The target is a C-X-C motif chemokine from Pecora.

Target sequence: MATESSQMFLLLAVLVLGIFADPSESQELRCQCIQTQSDFISPKFIAKVQIIPEGAHCNRKEIIVTLKDGQLICLDPEAEWVMNIIKKIV

Starting antibody Fv, numbered sequentially along each chain: VH: QVQLVQSGAEVKKPGSSVKVSCKASGGSSSNYVISWVRQAPGQGLEYLGEVIPISGSTNYNKKFKGRVTITADKSTSTAYMELSSLRSEDTAVYYCARGPLKTPDDGEDKMYWGQGTMVTVSS VL: DVVMTQSPLSLPVTLGQPASISCRSSQSDEDGLLILAFNWFQQRPGQSPRRLIYKASNRDSGVPDRFSGSGSGTDFTLKISRVEAEDVGVYYCMQDLQDPNTFGQGTKLEIK

Modelled complex:
């Protein structure tokens, strides 16, 4: 009696759950940088560069620098000076 | 308003060392760089090196081959420049200057200079 | 080391007239970064240096608008639209992109 309704409900629940699992939206929610800056920082004040390529957790490239005073700064990967500075450090 | 006050004039013999102090007062809590620049009589400006006081990180002009040591004491807001193995050509006015580590988004950024310290090296 | 070459080294100017100082970097600027790290300084007689211009064209706080900076690549210019008596002194260009920081030789501005 309840078996056909339960199977239909389970099938609908599986379909609904499958639709909500969008991996591209998951990737964006897992990025480390909330916002970036485009203002110039001299390479001589950069102690460490971390480059995180796009991947399963973030659908955009992230560039995180540690300054020589200990600050962590997210840089705009699309800024021309950022691309040029990364070439000089790497 | 930030003020940089340097230690007084010094007369030194060749082969000795000098240590010049630079005390900051009236400053904010912003991270900054203390740079050292000298000027021989009648000559231009020459960079010696710098320190980031909060981390102790330094950078030196390699022209001086390790004769320059720059330090900072956060507790007293004082930076120091020591020049060893003094020569007559080291006779100069020595300046400290304070500047920003990075350019802020609003573009407001100030640079401050000490009054200078005359160091005379003579036999 | 990067050599910054100023021209002229001596600049006599009549009060109220314009003045122009050139500075050239010996290092090629393939990445276009020098403009972001190019500075002008003024040193009045008997005084400490003072920054006038940063990032090639930005006036520092308290610098009169008769001072302007321009340039690109390796060639930069400081202009004073109307020279006043208090402008007497030595002017230095400086780069802080490449270690060590280096200054030009200085341009002595005098009233004739």
């Amino acid at each position: 009696m309840a078996t056909e309704s339960s199977q239909m409900f389970l099938l609908l629940a599986v379909l609904v759950l499958g639709i909500f699992a969008d991996p591209s939206e998951s990737q964006e929610l897992r990025c480390q940088c909330i916002q970036t800056q485009s203002d110039f920082i001299s390479p001589k004040f950069i102690a460490k560069v971390q480059i995180i390529p796009e991947g399963a957790h973030c659908n955009r490239k992230e560039i995180i620098v540690t300054l020589k005073d200990g600050q962590l700064i997210c840089l705009d990967p699309e800024a021309e000076w950022v691309m040029n500075i990364i070439k000089k450090i790497v | 308003q930030v003020q940089l006050v340097q230690s007084g004039a010094e007369v030194k013999k060749p082969g000795s060392s000098v240590k010049v102090s630079c005390k900051a007062s009236g400053g904010s809590s912003s991270n900054y760089v203390i740079s050292w620049v000298r000027q021989a009589p009648g000559q231009g400006l020459e960079y010696l090196g710098e320190v980031i006081p909060i981390s102790g990180s330094t950078n030196y002009n390699k022209k001086f081959k390790g004769r320059v040591t720059i330090t900072a004491d956060k507790s007293t807001s004082t930076a120091y420049m020591e020049l060893s193995s003094l020569r007559s050509e080291d006779t100069a006015v020595y300046y400290c200057a304070r500047g920003p580590l990075k350019t802020p988004d609003d573009g407001e950024d100030k640079m401050y200079w000490g009054q200078g310290t005359m160091v005379t090296v003579s036999s | 080391d990067v050599v910054m070459t100023q021209s002229p080294l001596s600049l006599p100017v009549t009060l109220g007239q314009p003045a122009s100082i050139s500075c050239r970097s010996s290092q090629s600027d393939e990445d276009g970064l020098l403009i972001l790290a190019f500075n002008w300084f003024q040193q009045r007689p008997g005084q400490s240096p003072r920054r006038l211009i940063y990032k090639a064209s930005n006036r520092d706080s308290g610098v009169p608008d008769r001072f302007s900076g321009s340039g690109s690549g390796t060639d930069f210019t400081l202009k004073i639209s109307r020279v006043e008596a208090e402008d007497v002194g030595v002017y230095y260009c400086m780069q802080d992109l490449q270690d060590p920081n280096t200054f030009g030789q200085g341009t002595k501005l005098e009233i004739k």

All structures here are computed rather than measured, so read every effect on binding as a prediction.

The first variant carries VL p.Asp31Ala in CDR-L1, where the aspartate rests against target Asn84 and shares a backbone hydrogen bond with it. Predicted binding shows essentially no change from the starting design, which remains the incumbent, the best design so far. The alanine makes no steady contact, but neighboring VL Glu30 gains a salt bridge to target Lys88, which may offset the loss.

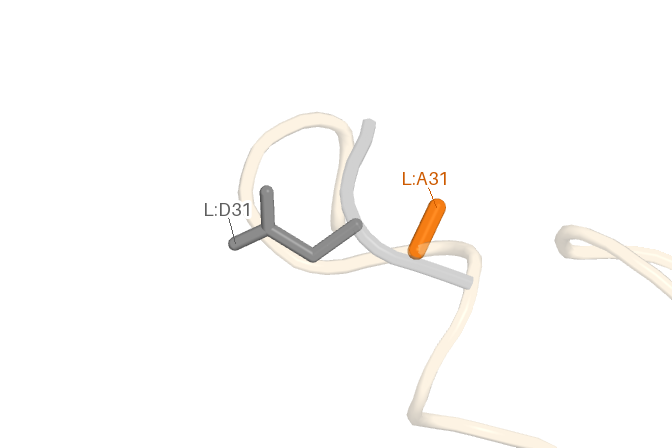
VL p.Asp31Ala, with the old binder laid onto the new pose: the old side chain is gray and the new one orange, while target residues, blue in other close-ups, are too distant to draw. Here and below, any dashes link polar atoms that lie close in one sampled model; the description keeps to bonds found in a majority of the models.

VH p.Ser57Arg replaces a CDR-H2 serine that only grazes target Lys68. With this mutation, predicted binding gets worse. The modelled pose is too uncertain to show contacts, though a long, positive side chain plausibly sits poorly beside a lysine.

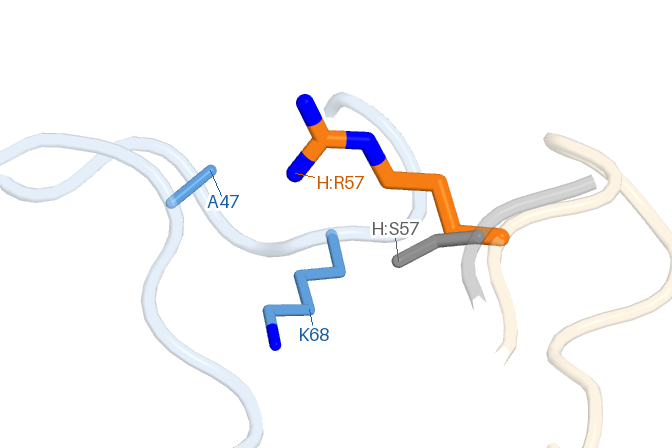
VH p.Ser57Arg, shown with target Ala47 and Lys68.

In CDR-H1, VH p.Asn31Lys changes an asparagine that lies against target Asp69 and hydrogen-bonds to it. The variant is predicted to associate less readily than the incumbent. The lysine forms a salt bridge with Asp69, but a backbone hydrogen bond between VH Asp105 and target Asp39 disappears. The new charge pair apparently does not repay the hydrogen bonds given up.

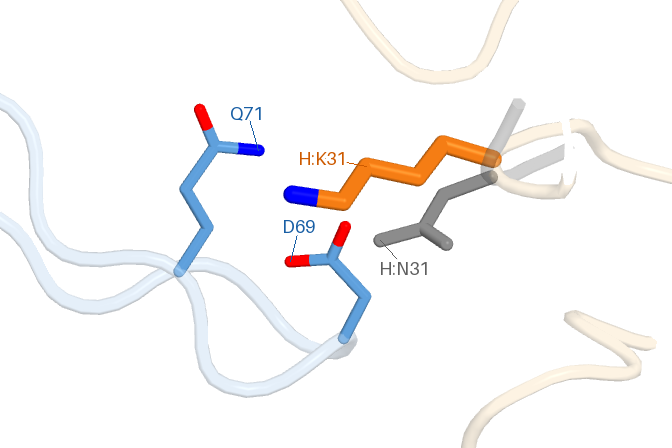
VH p.Asn31Lys, shown with target Asp69 and Gln71.

The next variant pairs VH p.Ile52Glu with VL p.Asp99Trp. The CDR-H2 isoleucine packs against target Lys68 and Asp69, while the CDR-L3 aspartate brushes target Lys44. Together, the mutations seem to diminish predicted affinity sharply, and no reliable pose emerges. Glutamate might repel Asp69, or tryptophan might crowd its surroundings, but their effects cannot be separated.

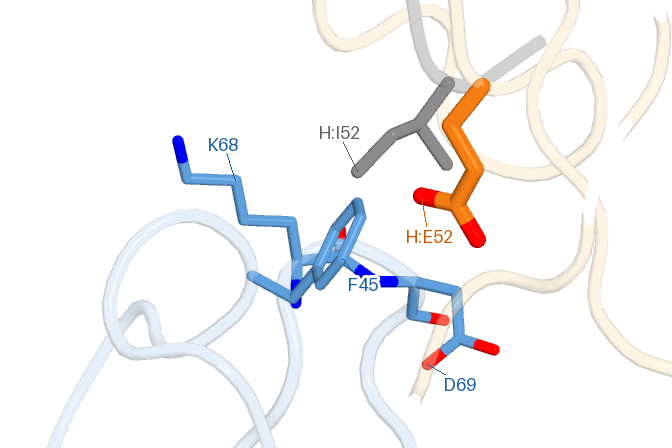
VH p.Ile52Glu, shown with target Phe45, Lys68 and Asp69.

VL p.Asp96Ser removes a charge from CDR-L3, at a position in light contact with target Ser42 and Lys44. The computed verdict is stabilizing for binding, and this variant becomes the incumbent. Serine touches the same residues just as lightly, so the contacts do not explain the gain. One possibility is that the aspartate pays to shed water without forming a good salt bridge in return.

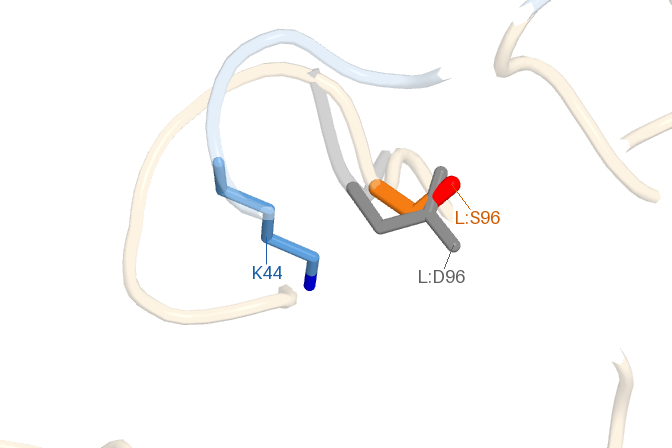
VL p.Asp96Ser, shown with target Lys44.

On that background, VH p.Leu101His alters a CDR-H3 leucine nestled against target Phe45, Leu67 and Asp69. Incorporating it is expected to reduce affinity greatly. The binder cannot be placed with confidence, but a polar ring is probably a poor substitute for leucine on the greasy surface of Phe45 and Leu67.

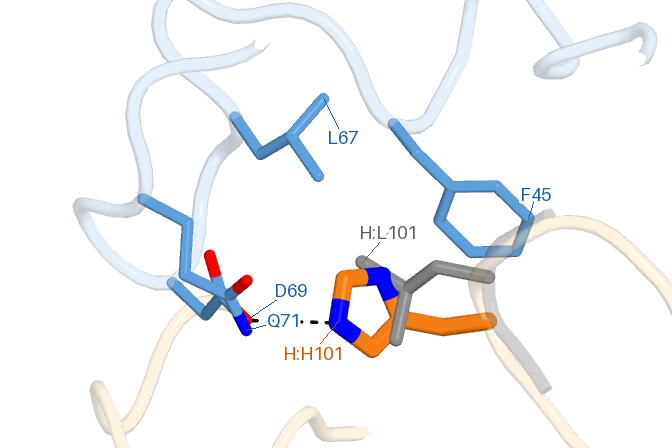
VH p.Leu101His, shown with target Phe45, Leu67, Asp69 and Gln71.

VH p.Ile52His returns to the isoleucine lying against target Lys68 and Asp69, now as a single mutation. Modelled binding shows a large regression from the incumbent, again without a dependable pose. Both replacements tried here are polar, which suggests that the site prefers an aliphatic side chain, although only histidine is tested alone.

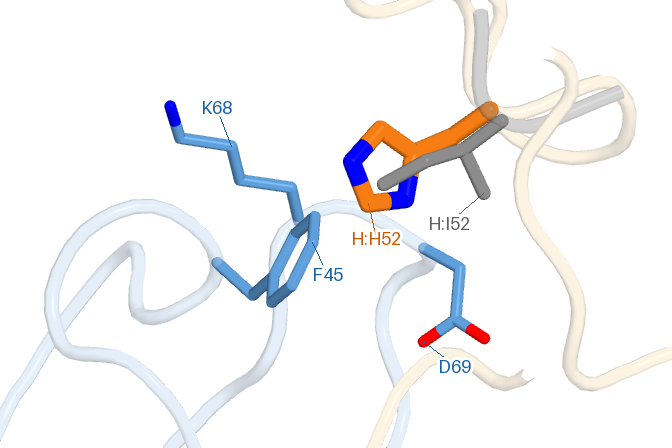
VH p.Ile52His, shown with target Phe45, Lys68 and Asp69.

In CDR-H3, VH p.Lys102Phe replaces a lysine that hydrogen-bonds to target Gln37 and leans on target Ile41. Here, predicted binding gets better, and the mutation joins VL p.Asp96Ser in the incumbent. The ring spreads across target Gln37, Asp39, Ile41 and Ile73, and covering the isoleucines likely outweighs the lost hydrogen bond. Other loops adjust too: VH Ile52 trades target Lys68 for Phe45, and target Asp69 leaves VH Asn31 while gaining contacts with VH Ser55 and Ser57.

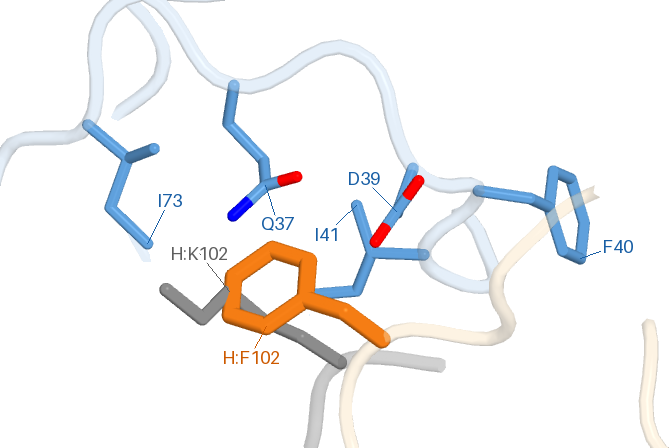
VH p.Lys102Phe, shown with target Gln37, Asp39, Phe40, Ile41 and Ile73.

Further along that loop, VH p.Pro104Leu changes a proline that scarcely reaches target Asp39. This variant is predicted to associate far less readily than the incumbent. Leucine does pack against Asp39, but VH Ser55 and Ser57 lose contacts with target Asp69, and VH Asn59 loses its hydrogen bond to target Lys68. Proline restricts the backbone, so it may hold CDR-H3 in a shape that seats the other loops.

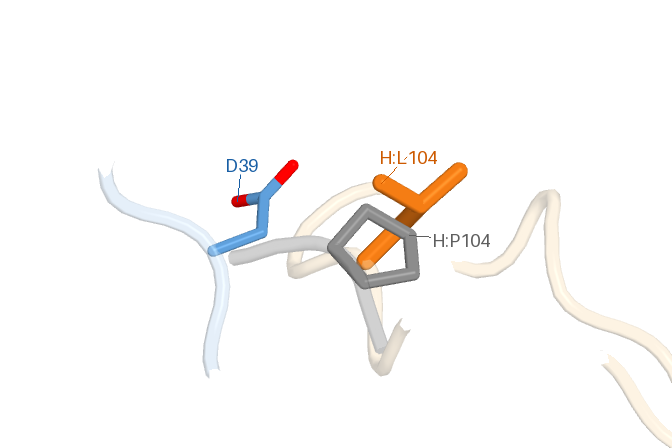
VH p.Pro104Leu, shown with target Asp39 and the old binder laid onto the new pose.

VH p.Phe102Tyr arrives together with VL p.Glu30Val. The phenylalanine covers target Gln37, Asp39, Ile41 and Ile73, whereas the CDR-L1 glutamate has no lasting target partner. The pair appears to diminish computed affinity. Tyrosine hydrogen-bonds to Gln37 and packs with Gln37, Ile41 and Leu67 of the target, but gives up Asp39 and Ile73, and the valine finds no steady contact. The hydroxyl may draw the ring away from its nonpolar seat, though the VL mutation could also contribute.

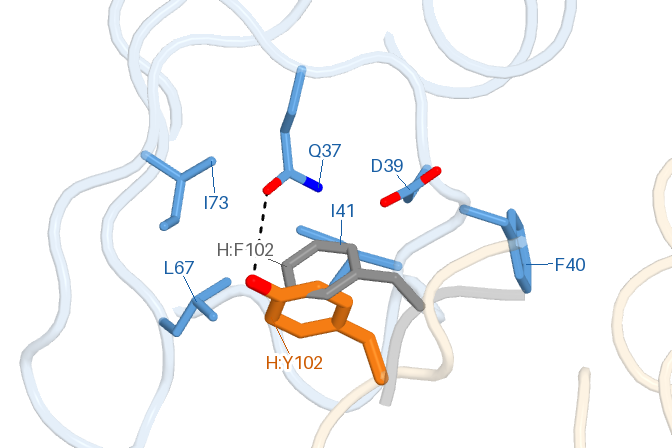
VH p.Phe102Tyr, shown with target Gln37, Asp39, Phe40, Ile41, Leu67 and Ile73.

VH p.Ser55His enlarges a CDR-H2 residue that touches target Asp69 and hydrogen-bonds to it. The predicted verdict is roughly neutral for binding, so the incumbent stays. Histidine settles against target Leu67 and Gln71, while VH Ser57 takes over hydrogen bonding to Asp69. That handover likely explains the tolerance.

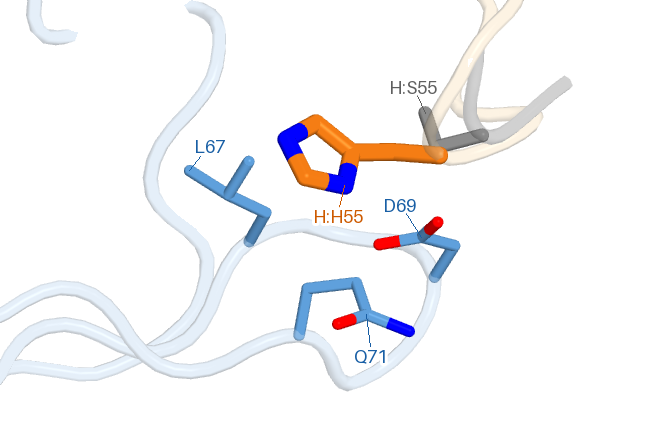
VH p.Ser55His, shown with target Leu67, Asp69 and Gln71.

Nearby, VH p.Asn59Pro replaces the asparagine that hydrogen-bonds to target Lys68. Incorporating it is not expected to alter affinity appreciably, and it is not carried forward. Proline has no stable target contact, but VH Asn31 gains a hydrogen bond to target Gln71, and VL Ser96 a backbone hydrogen bond to target Lys44. These may balance the loss.

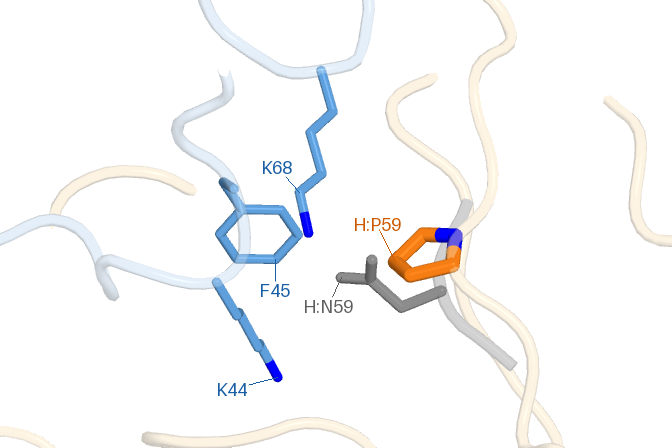
VH p.Asn59Pro, shown with target Lys44, Phe45 and Lys68.

Another variant combines VH p.Phe102Leu with VL p.Leu36Thr. The phenylalanine spans target Gln37, Asp39, Ile41 and Ile73, and the CDR-L1 leucine sits against target Phe40 and Trp81. In predicted binding, this is a large regression from the incumbent. VH Leu102 retains only target Ile41, and VL Thr36 only target Phe40. Shrinking the nonpolar contact at both sites is the likely cause, with each mutation's share unknown.

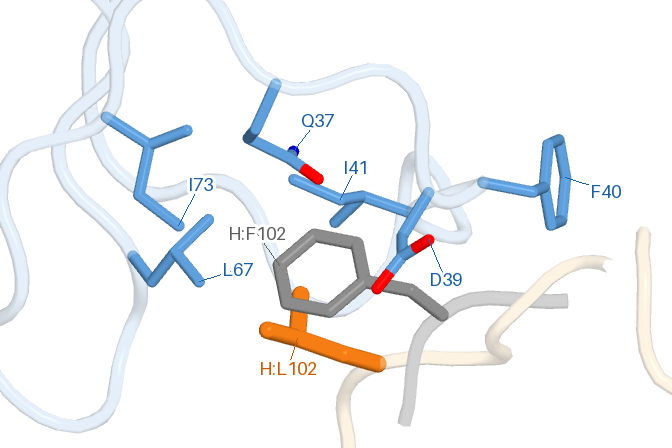
VH p.Phe102Leu, shown with target Gln37, Asp39, Phe40, Ile41, Leu67 and Ile73.

VH p.Glu50Lys reverses the charge of a CDR-H2 glutamate that forms a salt bridge with target Lys44 and rests on target Phe45. With this reversal, modelled binding gets much worse. No trustworthy pose results, but the mutation presumably turns attraction to Lys44 into repulsion.

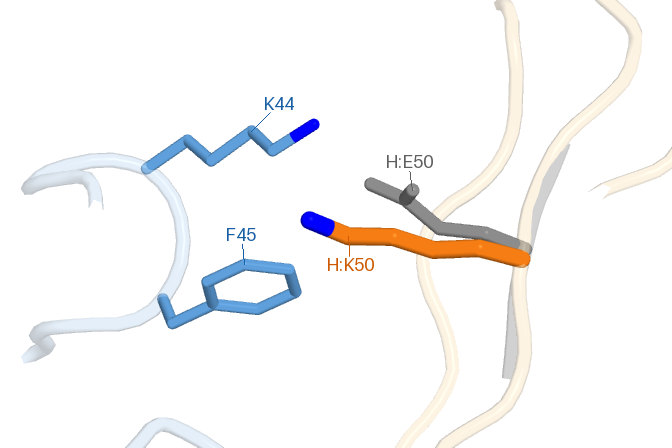
VH p.Glu50Lys, laid onto the earlier design's pose and shown with target Lys44 and Phe45.

VH p.Thr103Ile comes with VL p.Gln98Asp. The CDR-H3 threonine hydrogen-bonds to target Phe40, backbone to backbone, and the CDR-L3 glutamine just skims target Lys88. The variant is predicted to associate more readily than the incumbent, and both mutations are kept. Isoleucine preserves the backbone bond, while aspartate forms a salt bridge with Lys88. VL Asp31 and Leu97 gain packing against target Lys87 and Lys88, respectively, although VH Phe102 slips off target Asp39. The salt bridge is an appealing explanation, but neither mutation is tested alone.

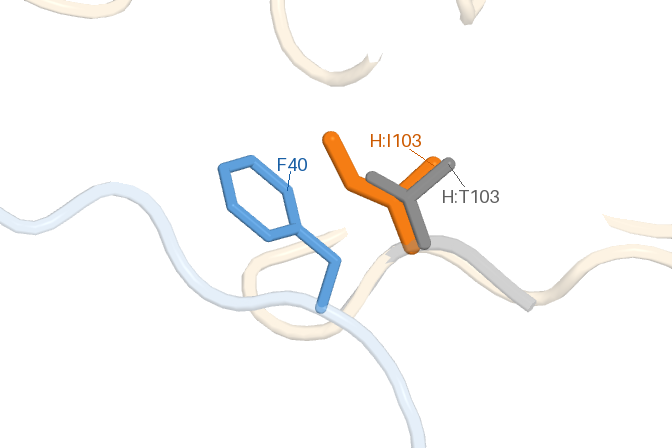
VH p.Thr103Ile, shown with target Phe40.

VH p.Lys110Ser shortens a CDR-H3 residue with no persistent target contact. It seems to leave predicted affinity intact, and the incumbent is retained. Serine does not engage the target either, which probably explains why the exchange matters little.

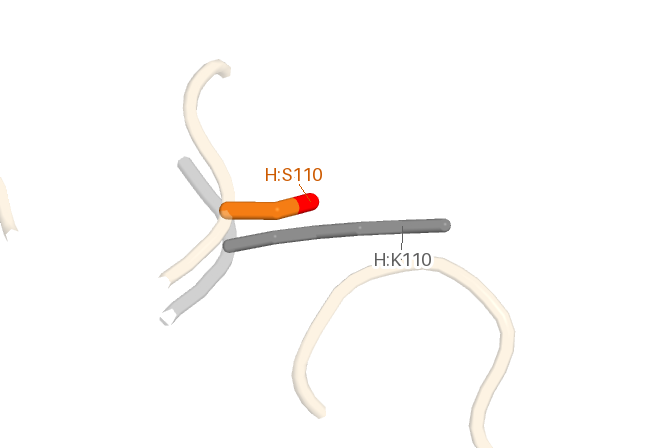
VH p.Lys110Ser, with no target residue near enough to draw.

The best design overall carries VH p.Lys102Phe, VH p.Thr103Ile, VL p.Asp96Ser and VL p.Gln98Asp. It is predicted to bind far better than the starting antibody, with moderate confidence in the modelled interface.

Final sequence: VH: QVQLVQSGAEVKKPGSSVKVSCKASGGSSSNYVISWVRQAPGQGLEYLGEVIPISGSTNYNKKFKGRVTITADKSTSTAYMELSSLRSEDTAVYYCARGPLFIPDDGEDKMYWGQGTMVTVSS VL: DVVMTQSPLSLPVTLGQPASISCRSSQSDEDGLLILAFNWFQQRPGQSPRRLIYKASNRDSGVPDRFSGSGSGTDFTLKISRVEAEDVGVYYCMQSLDDPNTFGQGTKLEIK

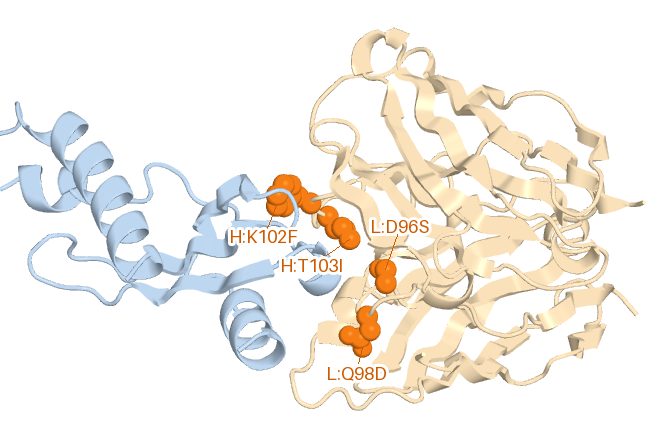
The whole final complex, with the target pale blue, the binder pale orange and side chains that differ from the start as orange spheres.

For this target, the predictions favor a binder that covers its exposed hydrophobic residues. That means aliphatic VH Leu101 against target Ile41 and Phe45, VH Ile52 against Phe45, and a plain aromatic ring, VH Phe102, across target Ile41 and Ile73. VL Leu36 against target Phe40 and Trp81 also looks worth keeping, though it is changed only in a pair. CDR-H3 appears to need VH Pro104 for its shape, beside the backbone bond from VH Ile103 to target Phe40.

Around that core, the predictions favor well-placed acids facing the target's lysines: VH Glu50 at Lys44 and, less certainly, VL Asp98 at Lys88. At VL position 96, where an acid hardly reaches its partner, neutral serine is preferred. VH positions 55, 59 and 110 and VL position 31 tolerate the replacements tried. The models argue against histidine at VH positions 52 and 101, positive charge at VH positions 31, 50 and 57, and trimming the large nonpolar contacts together.